# Side-chain swaps in a minibinder against a CGNR zinc finger protein

The target was a zinc finger CGNR domain-containing protein from Agrococcus.

Target sequence: MSLPYPKELVQVLEFAADLCNRRRDAELQTAVSLRQTCASWGFPGASGATRADLEATWGRIEAIERMWDADRDTVASMVNRIFEETGASPRLVRHDAFDWHLHGLPHGASLADTIAVDAAMALGDLVRLDDLERCRRCADVRCERMFLDLSRNRSRRFCSTRCQSRTNVAAFRARALEG

Starting binder sequence: MKLTKEEREARYEELRALKKAGDKAAFADVLLVKTDNKGLNFIRTKARNEDPELYAYMIEVFK

All structures and changes in binding described here were predicted by computer, with none measured at the bench.

## Thr35Gln + Leu40Tyr

The starting binder served as the first reference, the design each variant had to beat. Its loop residue Thr35 had no consistent target contact, while Leu40, in helix 3, rested against the target's Ala139.

The variant scored below the reference, and its position on the target became uncertain. Tyrosine may have been too bulky beside Ala139, but either swap could have been responsible.

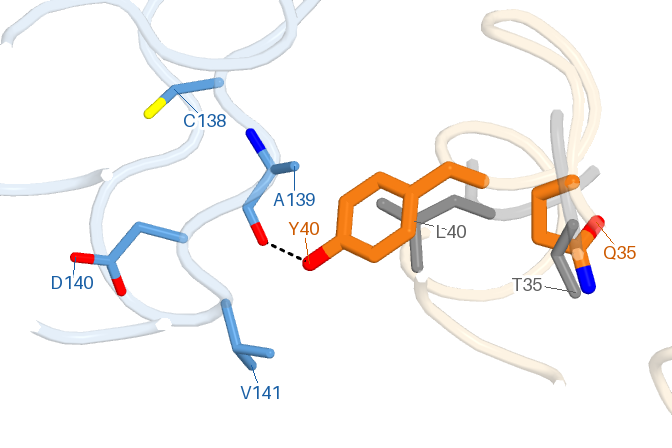
Thr35Gln + Leu40Tyr near target Ala139 and Val141, with old side chains in gray, new ones in orange and target residues in blue. Only one of the repeated predictions is pictured each time, with dashes for its possible hydrogen bonds; the text counts only contacts that most of the models share.

## Ile59Ser

Ile59, in the binder's helix 4, lay against the target's Arg142.

Serine brought a predicted loss, with no reliable binding arrangement. An arginine's hydrocarbon stem offers a surface for nonpolar packing, and a small, polar serine probably covered it poorly.

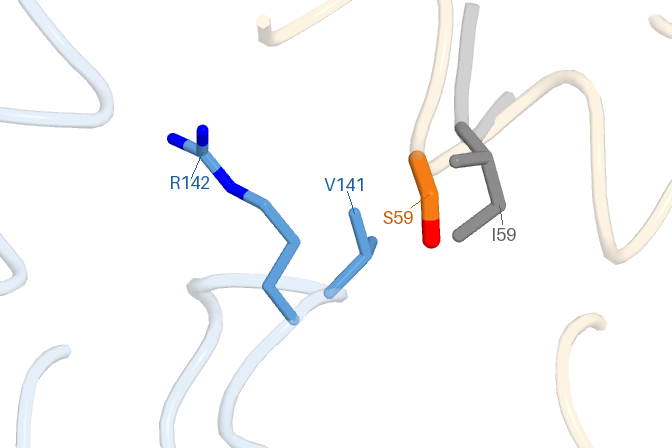
Ile59Ser beside target Val141 and Arg142.

## Arg48Glu

The binder's Arg48, in helix 3, formed a salt bridge with the target's Glu144, though it also sat near the like-charged target Arg24.

This variant scored far below the reference and could not be placed with confidence. Reversing the charge put one acid opposite another, and losing the attraction to Glu144 apparently outweighed any relief near Arg24.

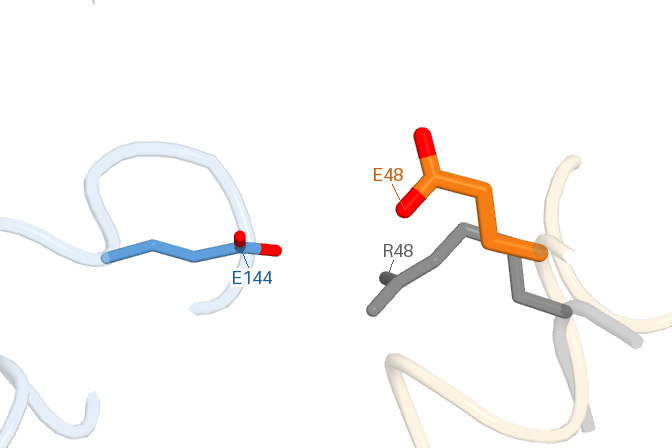
Arg48Glu and the target's Glu144.

## Arg8Met + Val30Ile

Neither Arg8 in the binder's helix 1 nor Val30 in helix 2 made lasting contact with the target.

The variant scored level with the reference and was not kept. Both new side chains also stayed off the interface, which probably explained the tie. Small shifts occurred elsewhere: binder Leu32 gained packing on target Ala170 and Ala171, while binder Phe62 lost its contact with target Thr167.

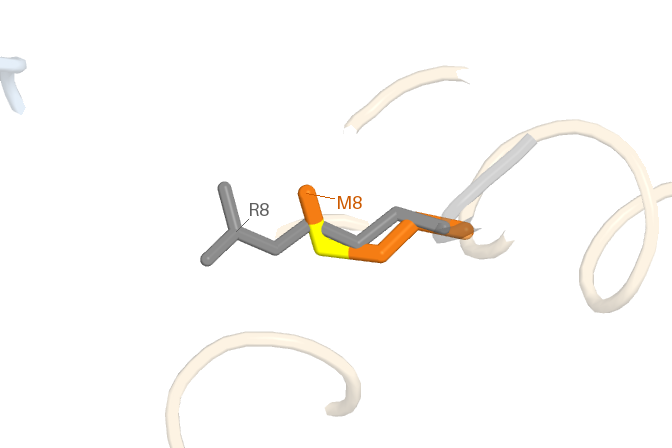
Arg8Met, with no target residue near enough to be drawn.

## Arg44Ala

From helix 3, the binder's Arg44 hydrogen-bonded to the backbone of target Cys138 and Asp140. It also lay against target Glu144 and formed a salt bridge with it.

A large predicted loss followed, leaving no dependable model of the complex. Alanine has no charge, no side-chain hydrogen-bond donors and little reach, so the swap likely removed an anchor on this target loop.

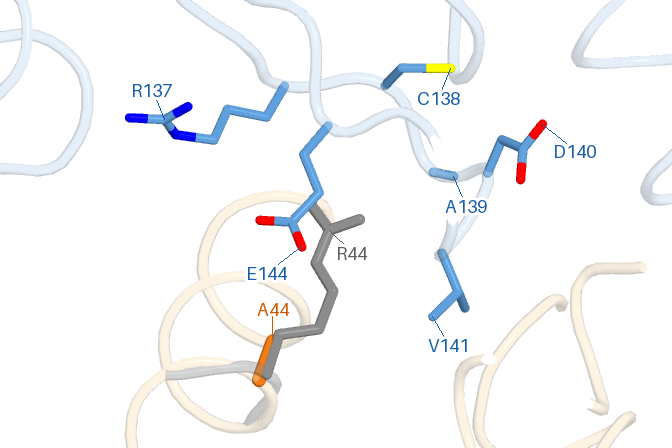
Arg44Ala overlaid on the reference's pose, near target Cys138, Asp140 and Glu144.

## Ile59Leu + Phe62Tyr

Both swaps fell in the binder's helix 4. Ile59 touched the target's Arg142, and Phe62 nestled among target Val141, Thr167, Ala170 and Ala171.

The pair scored far above the reference and took its place. Leu59 kept the Arg142 contact. Tyr62 packed against target Asp140, Val141, Arg166, Thr167 and Ala170, and hydrogen-bonded to Thr167 and the backbone of Val141. Elsewhere, binder Lys2 gained a salt bridge with target Glu133.

Tyrosine keeps the aromatic ring and adds a hydroxyl, which suits a nonpolar patch edged with polar groups. That made it the likelier source of the gain, although neither swap was tested alone.

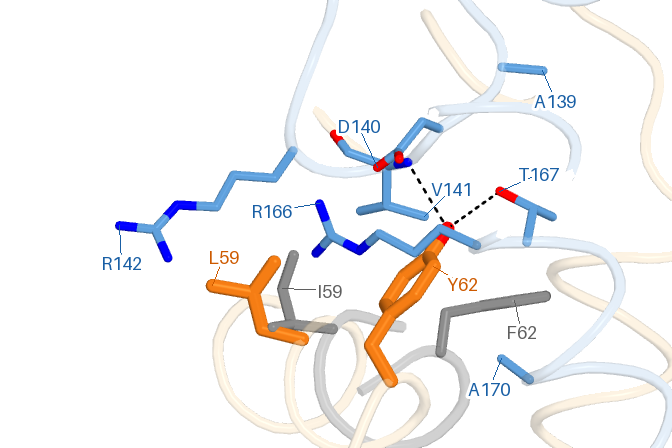
Ile59Leu + Phe62Tyr among target Val141, Arg142, Arg166, Thr167 and Ala170.

## Val33Leu + Arg48Met

In the new reference, Val33 of helix 2 only grazed the target's Ala171, and Arg48 still paired with target Glu144.

The result was a large predicted loss, and the binder's placement was unresolved. Methionine is long but uncharged, so it could not maintain the salt bridge. This agreed with Arg48Glu in suggesting a need for positive charge, though the larger Leu33 may also have contributed.

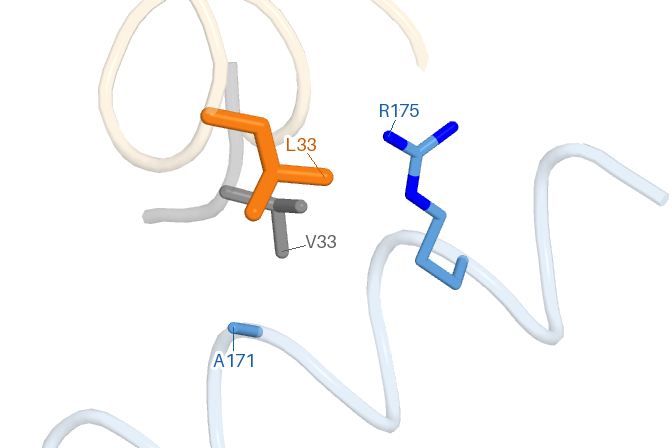
Val33Leu near target Ala171 and Arg175.

## Ala25Ile

Ala25, in the binder's helix 2, sat against Glu178 near the end of the target chain.

With isoleucine there, the variant fell far below the reference and found no convincing fit. The site may have had room for little more than a methyl group. Isoleucine's branching close to the backbone also makes it less favorable than alanine in a helix.

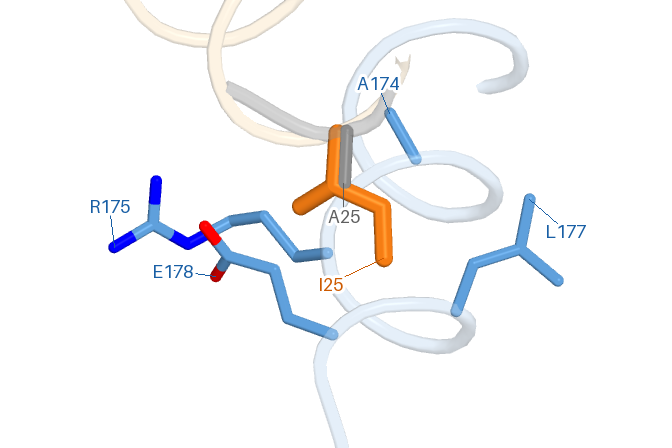
Ala25Ile superimposed on the reference's pose, near target Ala174, Arg175 and Glu178.

## Leu32Arg + Thr35Gln

The binder's Leu32, in helix 2, covered Thr167, Ala170 and Ala171 on a target helix. The backbone of binder Thr35 now hydrogen-bonded to target Arg157.

Together the swaps gave a large predicted loss and no trustworthy pose. Arginine would have brought a charge onto a mostly nonpolar patch, a plausible cause. However, Thr35Gln had now appeared in two losing variants, so it could not be cleared.

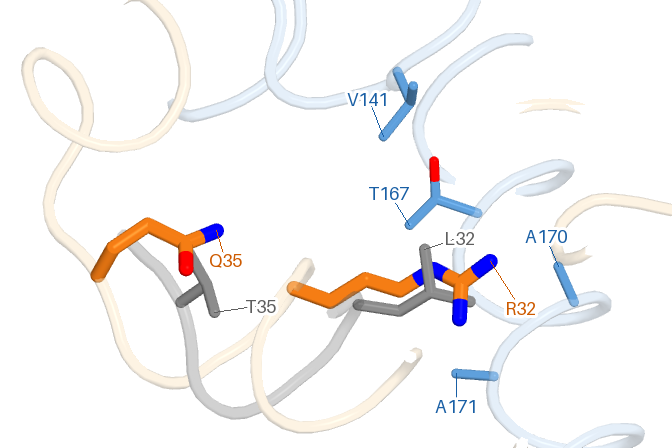
Leu32Arg + Thr35Gln near target Thr167, Ala170 and Ala171.

## Lys2Glu + Met58Phe

Lys2, near the binder's N terminus, lay against the target's Glu133 in a salt bridge. Met58, in helix 4, touched target Val141.

This variant scored below the reference. Glu2 had no stable target contact, and Phe58 leaned on Arg142 instead of Val141. The binder's Thr35 and Asn37 also lost hydrogen bonds to target Arg157 and Arg137, respectively. Either the charge reversal or the repacking around a rigid ring could have explained the loss.

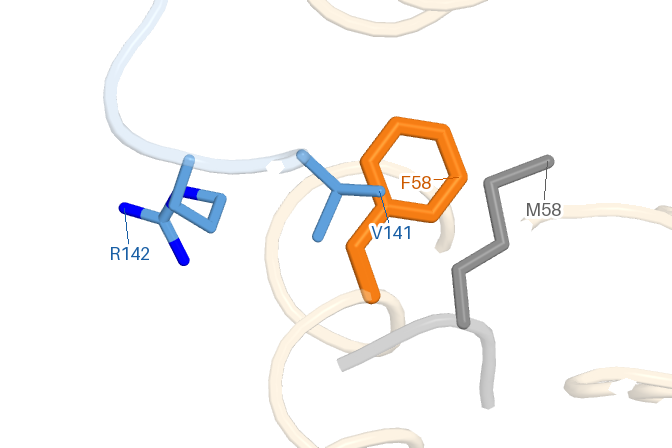
Met58Phe beside target Val141 and Arg142.

## Arg44Glu + Tyr62Gly

By now the binder's Arg44 bonded to the backbone of target Val141 as well as Cys138 and Asp140, and still paired with Glu144. Binder Tyr62 held its hydrogen-bonded position between target Val141 and Thr167.

The variant landed far below the reference, with its docking left in doubt. Glutamate would be expected to repel Glu144, while glycine removed the ring and hydroxyl altogether. Either might have been enough.

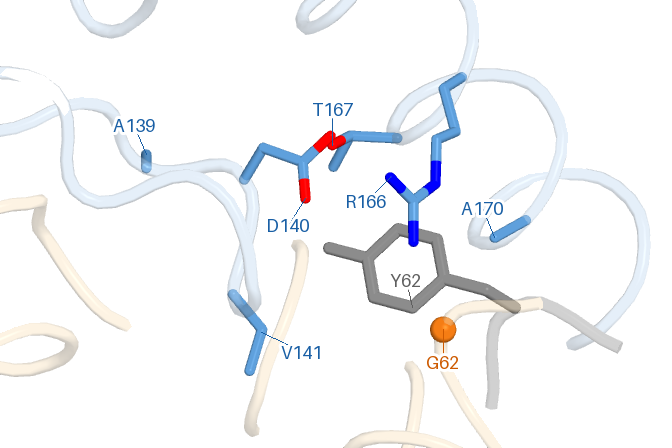
Tyr62Gly laid onto the reference's pose, near target Val141, Arg166, Thr167 and Ala170.

## Arg44Gln

This swap changed only the binder's Arg44, with its bonds to the target loop's backbone and its salt bridge to Glu144.

Glutamine produced a large predicted loss, and no well-defined complex emerged. It can donate hydrogen bonds, but it is shorter than arginine and neutral. Polarity alone seemed insufficient, and the site probably needed arginine's reach and charged guanidinium group.

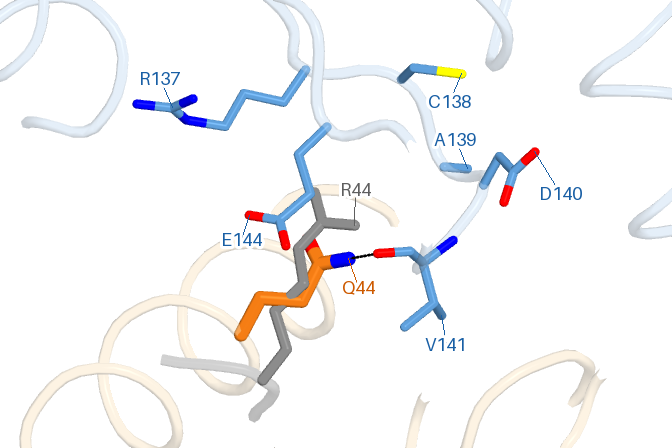
Arg44Gln beside target Cys138, Asp140, Val141 and Glu144.

## Arg44Leu + Tyr55Trp

Here the binder's Arg44, bonded to the target loop and Glu144, was changed along with Tyr55, a helix 4 residue that just brushed target Val141 and Glu144.

The variant scored far below the reference and had no settled position on the target. Leucine could supply packing but none of arginine's polar bonds. Since every other replacement of Arg44 had also lost heavily, little could be inferred about tryptophan.

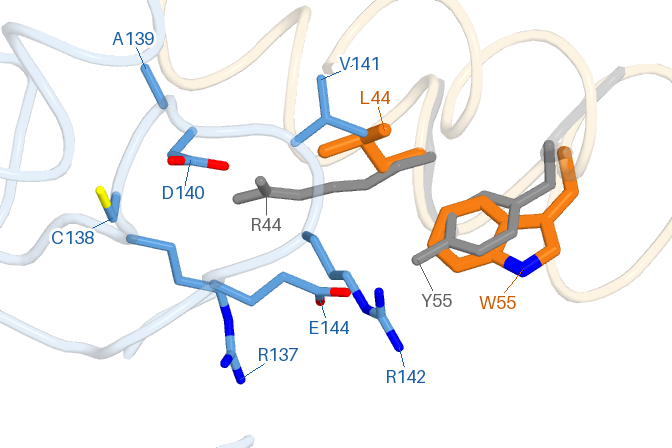
Arg44Leu + Tyr55Trp overlaid on the reference's pose, near target Asp140, Val141, Arg142 and Glu144.

## Gly39Ala + Thr45Arg

Gly39 and Thr45 both sat in the binder's helix 3, and neither had a persistent target contact.

The pair brought a predicted gain and became the reference. Arg45 reached the target's Asp69, packing against it and forming a salt bridge, despite lying near the positive target Arg137. Ala39 stayed off the target but may have steadied the helix, as alanine often does in place of glycine. Their contributions were not separated.

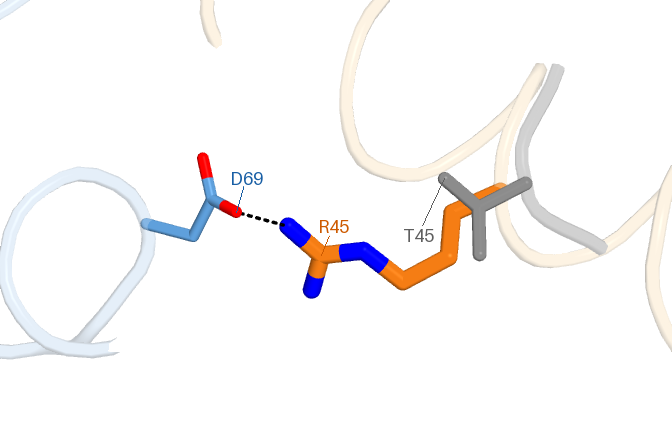
Thr45Arg and the target's Asp69.

## Lys2Arg + Lys5His

In this reference, the binder's Lys2 formed a salt bridge with target Glu133, and Lys5, in helix 1, formed one with target Asp71.

There was no appreciable predicted change, so the reference stayed. Arg2 lay against Glu133 without the salt bridge, and His5 made no regular contact. Binder Lys38 gained hydrogen bonds to the backbone of target Trp68 and Cys135. Either the two salt bridges mattered little, or the new contacts made up for them.

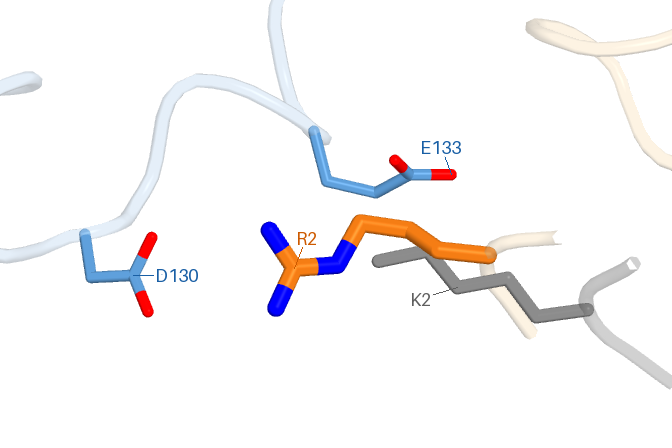
Lys2Arg near target Asp130 and Glu133.

## Val61Leu

Val61, in the binder's helix 4, made only glancing contact with the target's Ala170.

The leucine variant scored above the reference and replaced it. Leu61 touched Ala170 just as lightly, so its own contacts did not explain the gain. Elsewhere, binder Arg45 gained a salt bridge with target Glu144 and binder Met58 packed against target Val141, while binder Leu40 lost contact with Val141. Leucine favors helices more than valine does and may have helped seat helix 4.

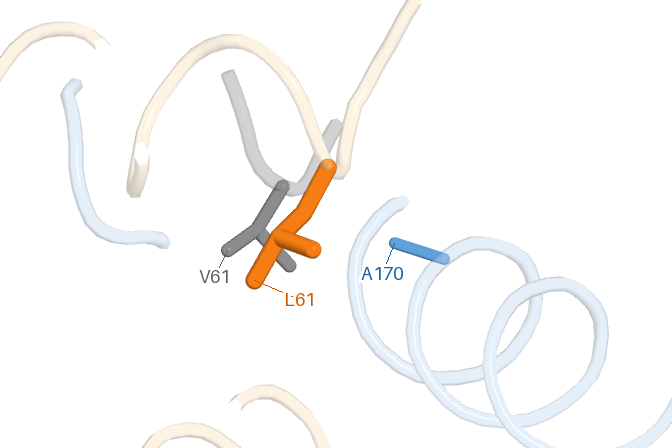
Val61Leu beside the target's Ala170.

## Tyr55Leu

The binder's Tyr55 skimmed the target's Val141, Arg142 and Glu144 from helix 4.

Leucine led to a predicted loss, and the reference was retained. Leu55 had no sustained target contact, and binder Arg45 lost its salt bridge with Glu144. Despite its light contacts, tyrosine may have helped organize the side chains around that acid.

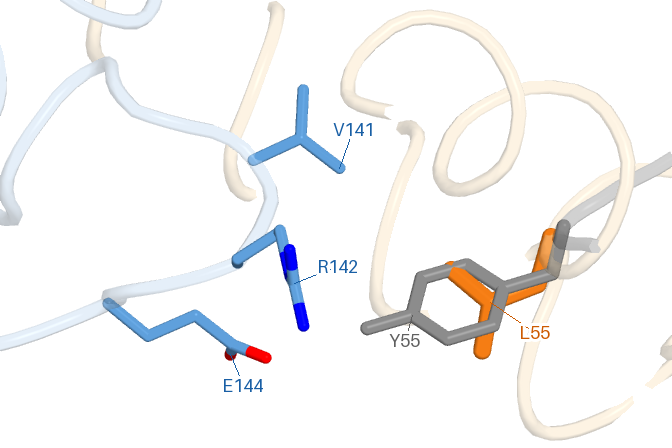
Tyr55Leu near target Val141, Arg142 and Glu144.

## The final design

The best design was the Val61Leu variant, which carried Gly39Ala + Thr45Arg + Ile59Leu + Val61Leu + Phe62Tyr. It scored far above the starting binder, and its interface was predicted with confidence.

Final binder sequence: MKLTKEEREARYEELRALKKAGDKAAFADVLLVKTDNKALNFIRRKARNEDPELYAYMLELYK

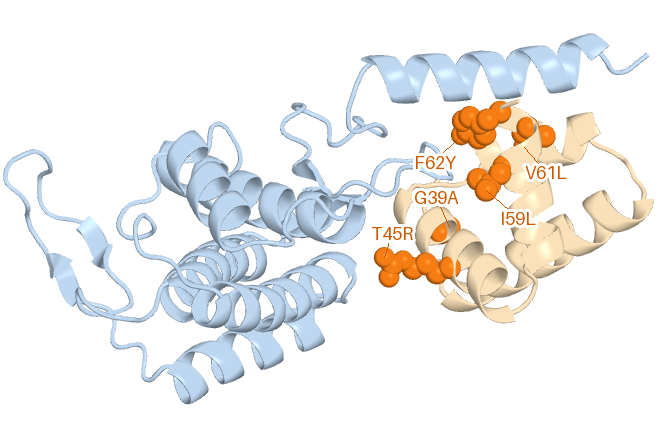
The final complex, with the target in pale blue, the binder in pale orange and the side chains changed from the start as orange spheres.

## What this target wants from a binder

The predictions favored arginines on the binder's helix 3, facing the target stretch from Cys138 to Glu144. Arg44 hydrogen-bonded to the backbone there, and every variant replacing it lost heavily. Arg48 paired with target Glu144, as did Arg45 in the final model, after first pairing with target Asp69.

They also favored nonpolar packing on target Val141, the stem of Arg142 and the helix face bearing Thr167, Ala170 and Ala171. Binder Leu32, Met58, Leu59 and Tyr62 supplied it, with the tyrosine adding hydrogen bonds. At the margins, the preferred residues were a small alanine at binder position 25, tyrosine over leucine at 55 and leucine over valine at 61.

The clearest things to avoid, by these predictions, were removing Arg44, placing an acid at binder position 48, adding bulk at 25 and putting a small polar residue at 59. Charge at 32 and large rings at 40 or 58 also looked unfavorable, but were tested only alongside other swaps.